# Binder Recognition of a C-Type Lectin-Like Protein

The target is a C-type lectin-like protein from Neoheterodontei, or possibly one domain of it.

Target sequence: MTTFLLLFGLTLCVLKFPSSTHGQAAYSICLDGWLAFNGSCYLLAHGDVKLTFTGAEHFCRQHINSHLVHVNDALENAFIKDHLRNLKPNNWWMGITDEDIEGVWKWFDTDKVASFTDWQPNDHTHNNEDCAVFAVGDDFKWVDTYCTHNSYLYTPICETPSRSCEEELVVG

Starting minibinder sequence: MEKTSEADGFDVKWVIIRLDDGDYRLIVFLYPQPGRGLNLNMSQDVPPADDDTLRAQADELQDAALALADRVAARRQ

A model of the two together, with the target as the first chain:
């Protein structure tokens, strides 16, 4: 029974492109309310959710065990900004810190040094501002800010891996 | 290049982006209208081509994305 369903599910997930010899397509499948892009699902929290960085990370864990967004390249950054421009003006948490080594910005959950960044000019060199947001004031360029100060409360963007087509067919 | 449309219970958008290596990335977004229940994104990298060829390839990718969405939705019924 289970083996039969798995074989059937794999057949249903084959993509065909009759006019092209280019490579296979990549896809993301996400629940309603989550945006799909490049293997990930993103939740833009409602704009009235205002939290410290620690509160925002906790918020994401409460939503299907997601994490604050990691931005891995320019296309992902552009995708996020495009959606933020369509909402009321707001600043949004991302999952980056330099708490371990000042000036060395790492993604919170993976502890990997960020290879792509989009800092507002001269705005990530402040001591003790060890967290960062997409800042509406400069088209969502990145701005460092305080992680735990109760005057610096922003809205989370959460990210989790998307399900594959095969996972949707087996587990639903 | 980009195009927006409506199909099969989705608000559909595709975008064509030139990459640093000269290839193009075709990206389809399927945003669910009420009742569809899924958000879907699909992308594909293709070699350089003229605009009409790229548009035709993006339309093909859109059709593949819609077909995938139907297959996943049918299983959930």
């Amino acid at each position: 029974m289970t083996t039969f369903l798995l074989l059937f599910g794999l057949t249903l997930c084959v993509l065909k492109f009759p006019s092209s010899t280019h490579g296979q397509a990549a896809y993301s499948i996400c629940l309603d309310g989550w945006l799909a892009f490049n293997g990930s699902c993103y939740l833009l929290a409602h704009g009235d959710v205002k939290l410290t960085f620690t509160g925002a990370e906790h918020f994401c864990r409460q939503h299907i065990n997601s994490h604050l967004v990691h931005v891995n390249d320019a296309l992902e950054n552009a995708f996020i900004k495009d959606h933020l421009r369509n909402l009321k003006p707001n600043n949004w948490w991302m999952g980056i810190t330099d708490e371990d080594i000042e000036g060395v910005w790492k993604w919170f959950d993976t502890d990997k040094v960020a290879s792509f960044t989009d800092w507002q000019p001269n705005d990530h060199t402040h001591n003790n501002e060890d967290c960062a947001v997409f800042a509406v004031g400069d088209d969502f360029k990145w701005v460092d800010t305080y992680c735990t100060h109760n005057s610096y409360l922003y809205t989370p963007i959460c990210e989790t891996p998307s399900r594959s087509c095969e996972e949707e067919l087996v587990v639903g | 290049m980009e195009k927006t449309s409506e199909a099969d219970g989705f608000d559909v958008k595709w975008v064509i982006i030139r990459l640093d290596d000269g290839d193009y990335r075709l990206i389809v977004f399927l945003y669910p209208q009420p009742g569809r229940g899924l958000n879907l994104n699909m992308s594909q990298d293709v070699p350089p081509a003229d605009d009409d060829t790229l548009r035709a390839q993006a339309d093909e990718l859109q059709d593949a994305a819609l077909a995938l969405a139907d297959r996943v939705a049918a299983r959930r019924q």

All structures and binding effects described here are computational predictions, not experimental measurements.

## 1. M42L + R76K

The first candidate is M42L + R76K, and its predicted binding is a loss relative to the incumbent, here the starting design. Binder M42, on the fourth strand, lies against target L15, A25 and Y27; leucine retains only Y27. On the binder's helix, lysine preserves the salt bridge that R76 makes with target E168. The shorter reach of leucine is therefore the likelier cause, although neither change is tested alone. Both are dropped.

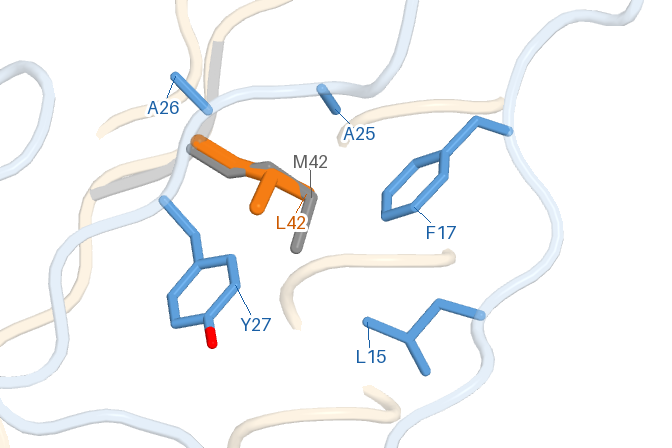
M42L near target L15, A25 and Y27, with the old side chain gray, the new one orange and target residues blue. Only one of the repeated predictions is pictured each time, with dashes for its possible hydrogen bonds; some don't hold up in repeat predictions, and the text doesn't count them.

## 2. N41Q

Here N41Q is examined, and predicted binding is enhanced by it. Binder N41, on the fourth strand, pairs backbone to backbone with target S28, rests on target A36 and F37, and hydrogen-bonds to the backbone of target N38. Glutamine keeps all of this and adds a further hydrogen bond to S28, presumably because its amide reaches farther. Some peripheral packing on target F17 and H22 is lost, but the candidate becomes the incumbent.

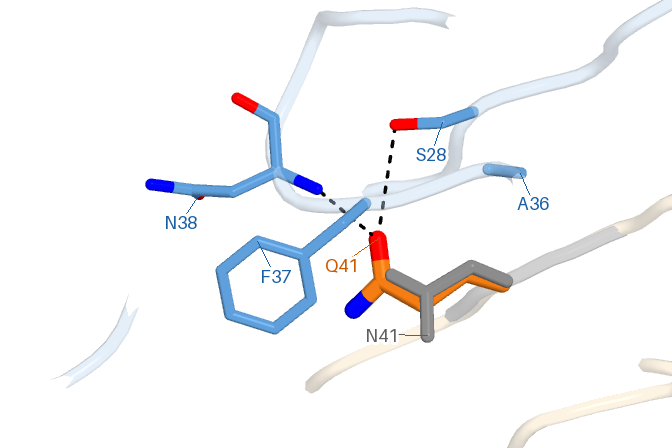
N41Q among target S28, A36, F37 and N38.

## 3. Q44F

It would seem that Q44F leaves predicted affinity lower. Binder Q44, farther along the same strand, hydrogen-bonds to the backbone of target G23 and touches target A25. Phenylalanine spreads over target F17, S20, Q24 and A25 but cannot make that bond, and binder L68 and R71 lose packing on target C165 and L12. The broader contact apparently fails to repay these losses, so Q44 stays.

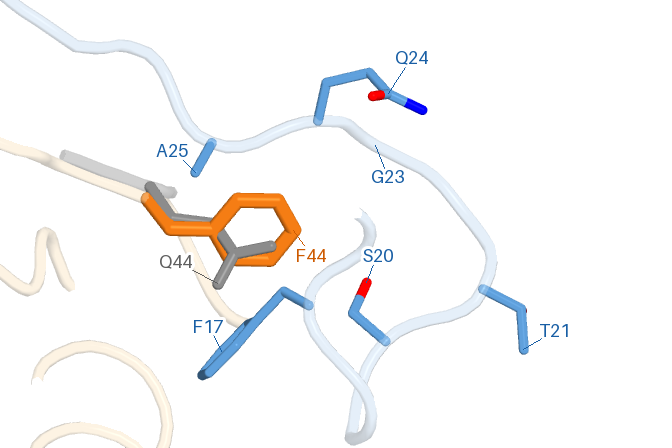
Q44F beside target F17, S20, G23, Q24 and A25.

## 4. F29Q + M42L + R76I

For F29Q + M42L + R76I, the computed result is a large loss in binding relative to the incumbent. Binder F29, on the third strand, meets the aromatic rings of target F37 and F79, whereas glutamine only grazes target A36 and F79. Leucine at binder position 42 again keeps just target Y27, and isoleucine at 76 gives up the salt bridge to target E168. Losing the aromatic cluster plausibly deepens the deficit, but the effects cannot be separated. None is kept.

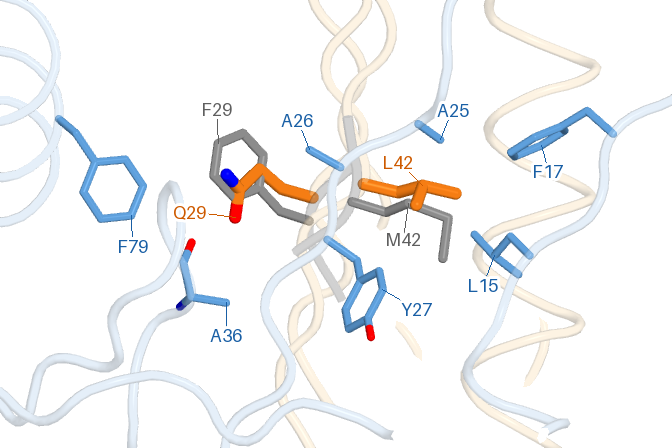
M42L and F29Q with target L15, A25, Y27, A36 and F79.

## 5. Y31L + Q44W + R71F

Here Y31L + Q44W + R71F is examined, and predicted binding is greatly diminished. In the incumbent, Y31 on the third strand packs against target L35 and H83 and hydrogen-bonds to H83. Binder Q44 and the helix residue R71 bond to the backbone of target G23 and L12, respectively. The replacements remove or displace these polar groups, but the candidate has no reliable modelled placement, so their contacts are unknown. The incumbent stands.

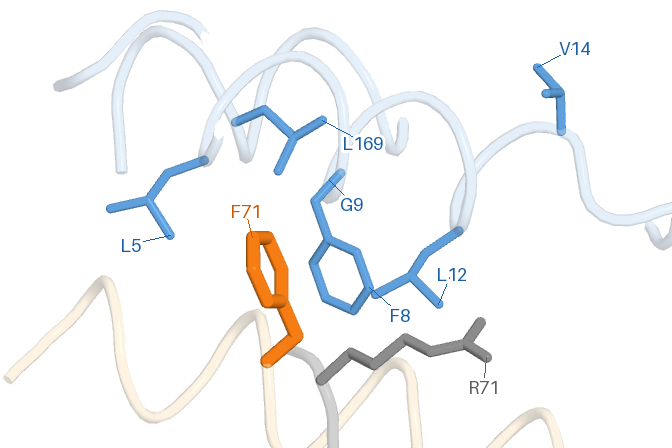
R71F with target F8, L12, V14 and L169.

## 6. L38I + S43Q

It would seem that L38I + S43Q raises predicted affinity. Both binder positions lie on the fourth strand. Isoleucine, like the leucine before it, only brushes target C30 and D32, though its branched shape generally suits strands. Glutamine keeps serine's backbone pairing with target A26 and adds a hydrogen bond to target N38. A salt bridge from binder K13 to target D82 also reappears. Either change may contribute, and both pass into the new incumbent.

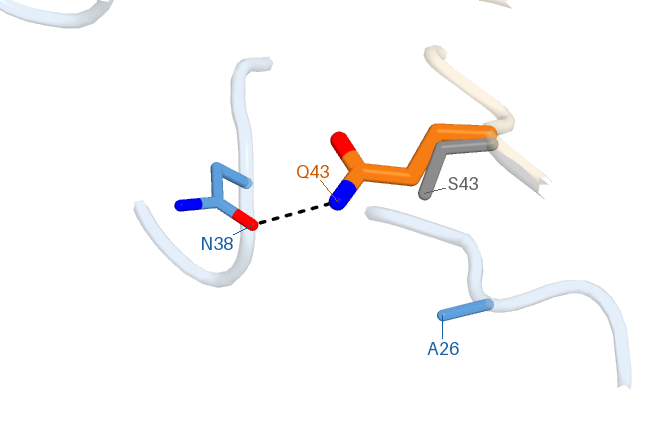
S43Q with target A26 and N38.

## 7. M42P + R71E

Binding is next computed for M42P + R71E, and the result is a large loss. Proline at binder position 42 retains only target Y27 and, lacking an amide hydrogen, is generally a poor fit within a strand. Glutamate at 71 touches target L12 and L169 but forfeits arginine's hydrogen bond to the L12 backbone. Binder Y31 also loses its hydrogen bond to target H83, and binder K13 its salt bridge, suggesting a wider disturbance. Both changes are discarded.

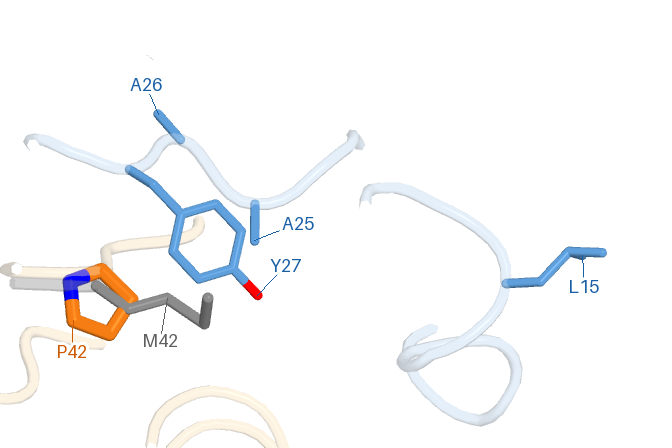
M42P near target L15, A25, A26 and Y27.

## 8. Q57R

Here Q57R is examined, and predicted binding is essentially unaffected. Binder Q57, on the helix, touches target H22 in the starting design but has no persistent contact in the incumbent. Arginine finds none either, which probably explains why the added charge matters so little. Q57 is retained.

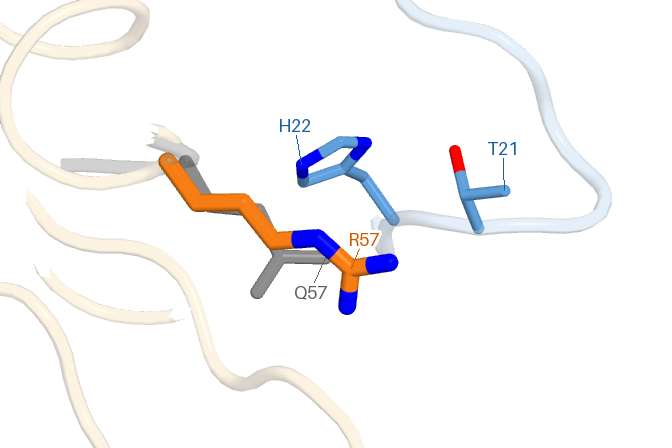
Q57R with target T21 and H22.

## 9. L61Y + R75E + R76N

It would seem that L61Y + R75E + R76N leaves predicted affinity much lower. All lie on the binder's helix, where positions 61 and 76 make only glancing contact before and after. Binder R75 packs against target L169 and hydrogen-bonds to its backbone; glutamate meets target L10 instead. Binder M42, R71 and V72 also lose contacts. Replacing positive charge with negative near the target's acidic tail may displace the helix, though this is not isolated. The incumbent remains.

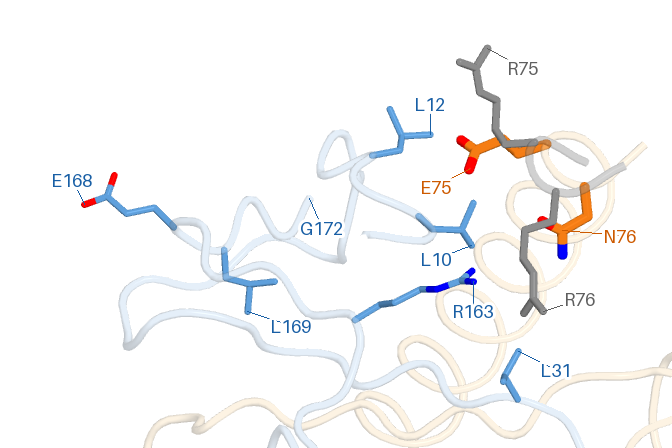
R75E and R76N with target L10, R163, E168 and L169.

## 10. F29Y + P32I

For F29Y + P32I, predicted binding falls far below that of the incumbent. Tyrosine still packs against target F37 and F79, while isoleucine loses proline's faint contact with target D32. Nearby, binder Y31 loses its packing on target L35 and H83, and binder G37 its backbone bond to target D32. The added hydroxyl may crowd the site, or proline may be needed to shape the end of the third strand. Neither change survives.

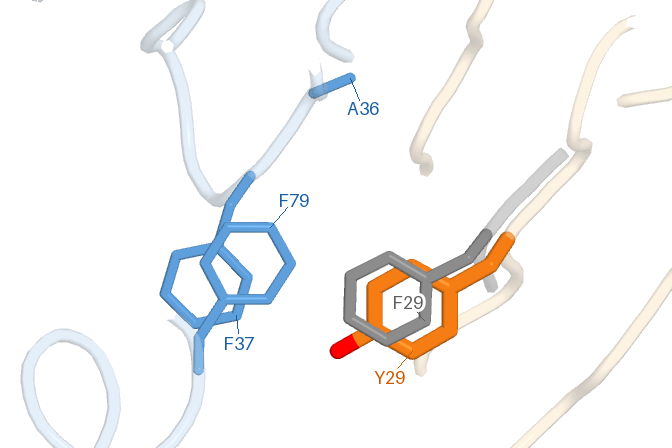
F29Y against target A36, F37 and F79.

## 11. N39D + R76M

Here N39D + R76M is examined, and predicted binding is enhanced. On the binder's fourth strand, aspartate keeps asparagine's backbone pairing with target C30 and its packing on target W34. It adds contact with target L35 and exchanges a hydrogen bond to the W34 backbone for one to target A36, plausibly because a carboxylate readily accepts from backbone amides. Binder R76 is by now marginal to the interface, as is the methionine replacing it. Binder P32 and I38 settle against target D32 and I29, respectively. The pair forms the new incumbent.

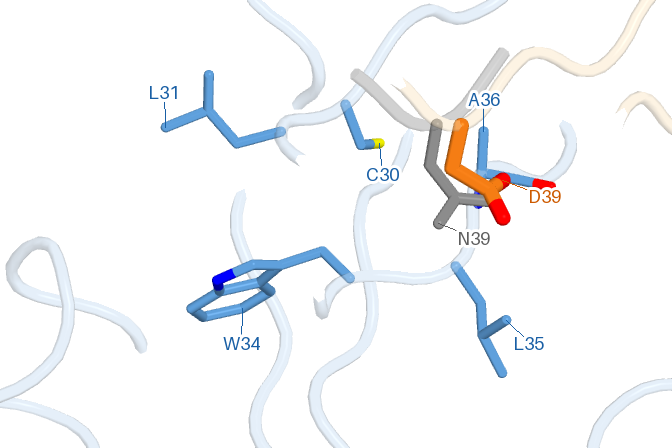
N39D among target C30, W34, L35 and A36.

## 12. D39M + Q44S

It would seem that D39M + Q44S leaves predicted affinity about where it was. Methionine keeps the backbone pairing with target C30 and packs on target L35 and A36, but loses aspartate's hydrogen bond. Binder Q44 currently touches target F17 and A25; serine keeps A25 and hydrogen-bonds to target H22 and the backbone of target Q24. Binder Q57 and E60 also engage that loop. Gains and losses may cancel, and the incumbent is unchanged.

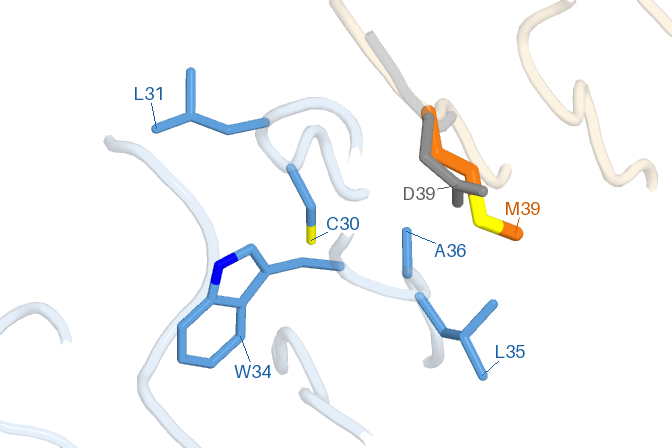
D39M among target C30, W34, L35 and A36.

## 13. G37P + A64E + A73I

Binding is computed for G37P + A64E + A73I, and the result is a gain over the incumbent. In the binder loop before the fourth strand, proline keeps glycine's backbone hydrogen bond with target D32. On the helix, glutamate gives up alanine's packing on target F17, and position 73 has no lasting target contact in either form. The contacts do not explain the gain, though proline may stiffen the loop in a useful shape. All three changes are carried forward.

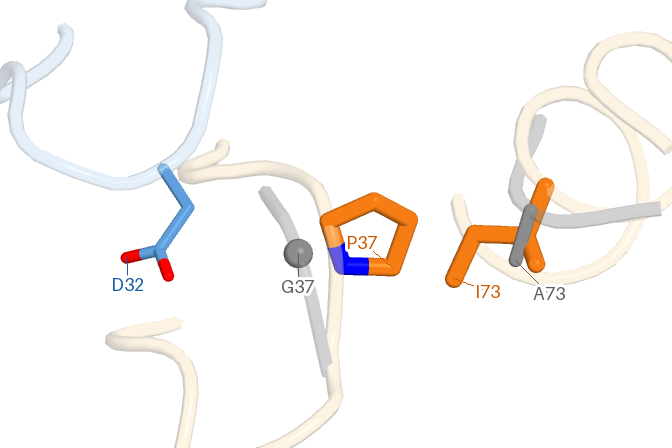
G37P and A73I, shown with target D32.

## 14. R36L + L40K

Here R36L + L40K is examined, and predicted binding is sharply diminished. Binder R36, in the loop, only skims target D32, while binder L40, on the fourth strand, packs against target I29. The candidate cannot be placed on the target with confidence. A charge at that hydrophobic contact is a reasonable suspect, but the loop change cannot be cleared. Both are rejected.

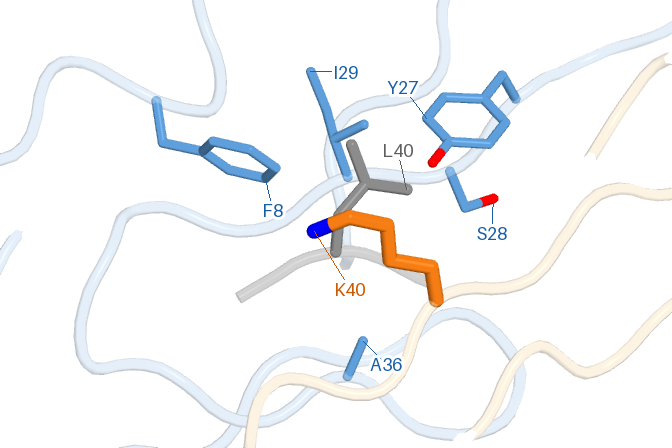
L40K near target Y27, S28 and I29.

## 15. D39H + L68K

It would seem that D39H + L68K lowers predicted affinity. Histidine keeps the pairing with target C30 and touches target D32, W34 and L35, but lacks aspartate's bond to the backbone of target A36. On the binder's helix, L68 packs against target Y27; lysine does so too and adds a hydrogen bond. That bond may not repay the cost of partly burying a charge. The incumbent holds.

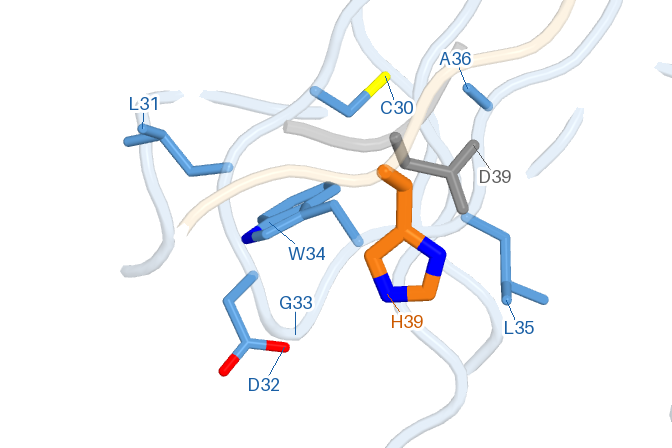
D39H with target C30, D32, W34, L35 and A36.

## 16. Q44K + L68H

For Q44K + L68H, the predicted result is a loss in binding relative to the incumbent. Lysine still touches target G23 and A25 but drops the hydrogen bond that binder Q44 now makes to the G23 backbone. Histidine at binder position 68, like lysine before it, adds a hydrogen bond to target Y27 without the candidate improving. This hints that Y27 prefers a nonpolar partner, although neither replacement is tested alone. Both changes are set aside.

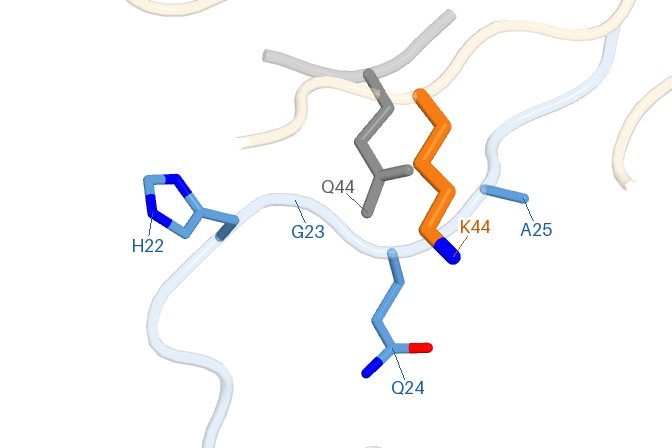
Q44K beside target H22, G23, Q24 and A25.

## The best design

The best design is candidate 13, which carries G37P + L38I + N39D + N41Q + S43Q + A64E + A73I + R76M. It is predicted to bind far better than the starting design, with a confidently modelled interface.

Final sequence: MEKTSEADGFDVKWVIIRLDDGDYRLIVFLYPQPGRPIDLQMQQDVPPADDDTLRAQADELQDEALALADRVIARMQ

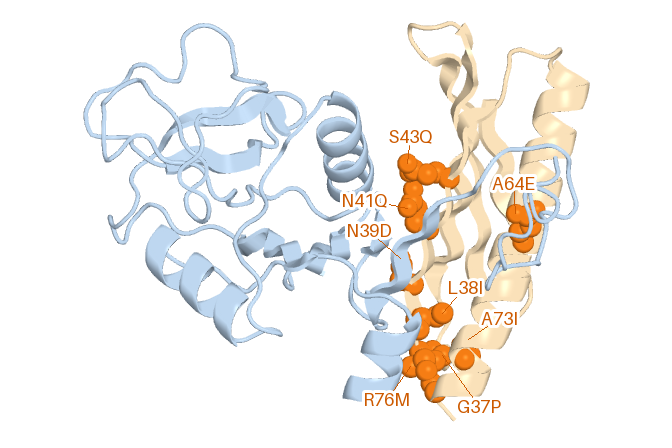
The final complex, with the target pale blue, the binder pale orange and side chains that differ from the start as orange spheres.

## What the target wants

The predictions favor a binder strand paired along the target's own, with binder positions 39, 41 and 43 bonded to the backbone of target C30, S28 and A26. Glutamine at 41 and 43 adds hydrogen bonds to target S28 and N38, and N41Q is the only improvement isolated to one change. Aspartate suits position 39, with methionine comparable when paired with Q44S. Position 44 appears to favor an uncharged polar side chain able to bond to the target loop from H22 to Q24. Proline at binder 37 accommodates the backbone bond to target D32.

Around this strand, the predictions favor nonpolar packing: binder I38, L40 and V72 on target I29, and binder M42 and L68 on target Y27. Binder F29 meets target F37 and F79, while binder Y31 offers target H83 both a ring and a hydroxyl, with binder P32 alongside. Binder R75 rests on target L169, whereas the initial salt bridge from position 76 appears dispensable.

The predictions disfavor phenylalanine at binder position 44. Less certainly, because these changes come in combinations, they disfavor leucine or proline at 42, polar or charged residues at 29, 40 and 68, replacement of Y31 or P32, and glutamate at 71 or 75.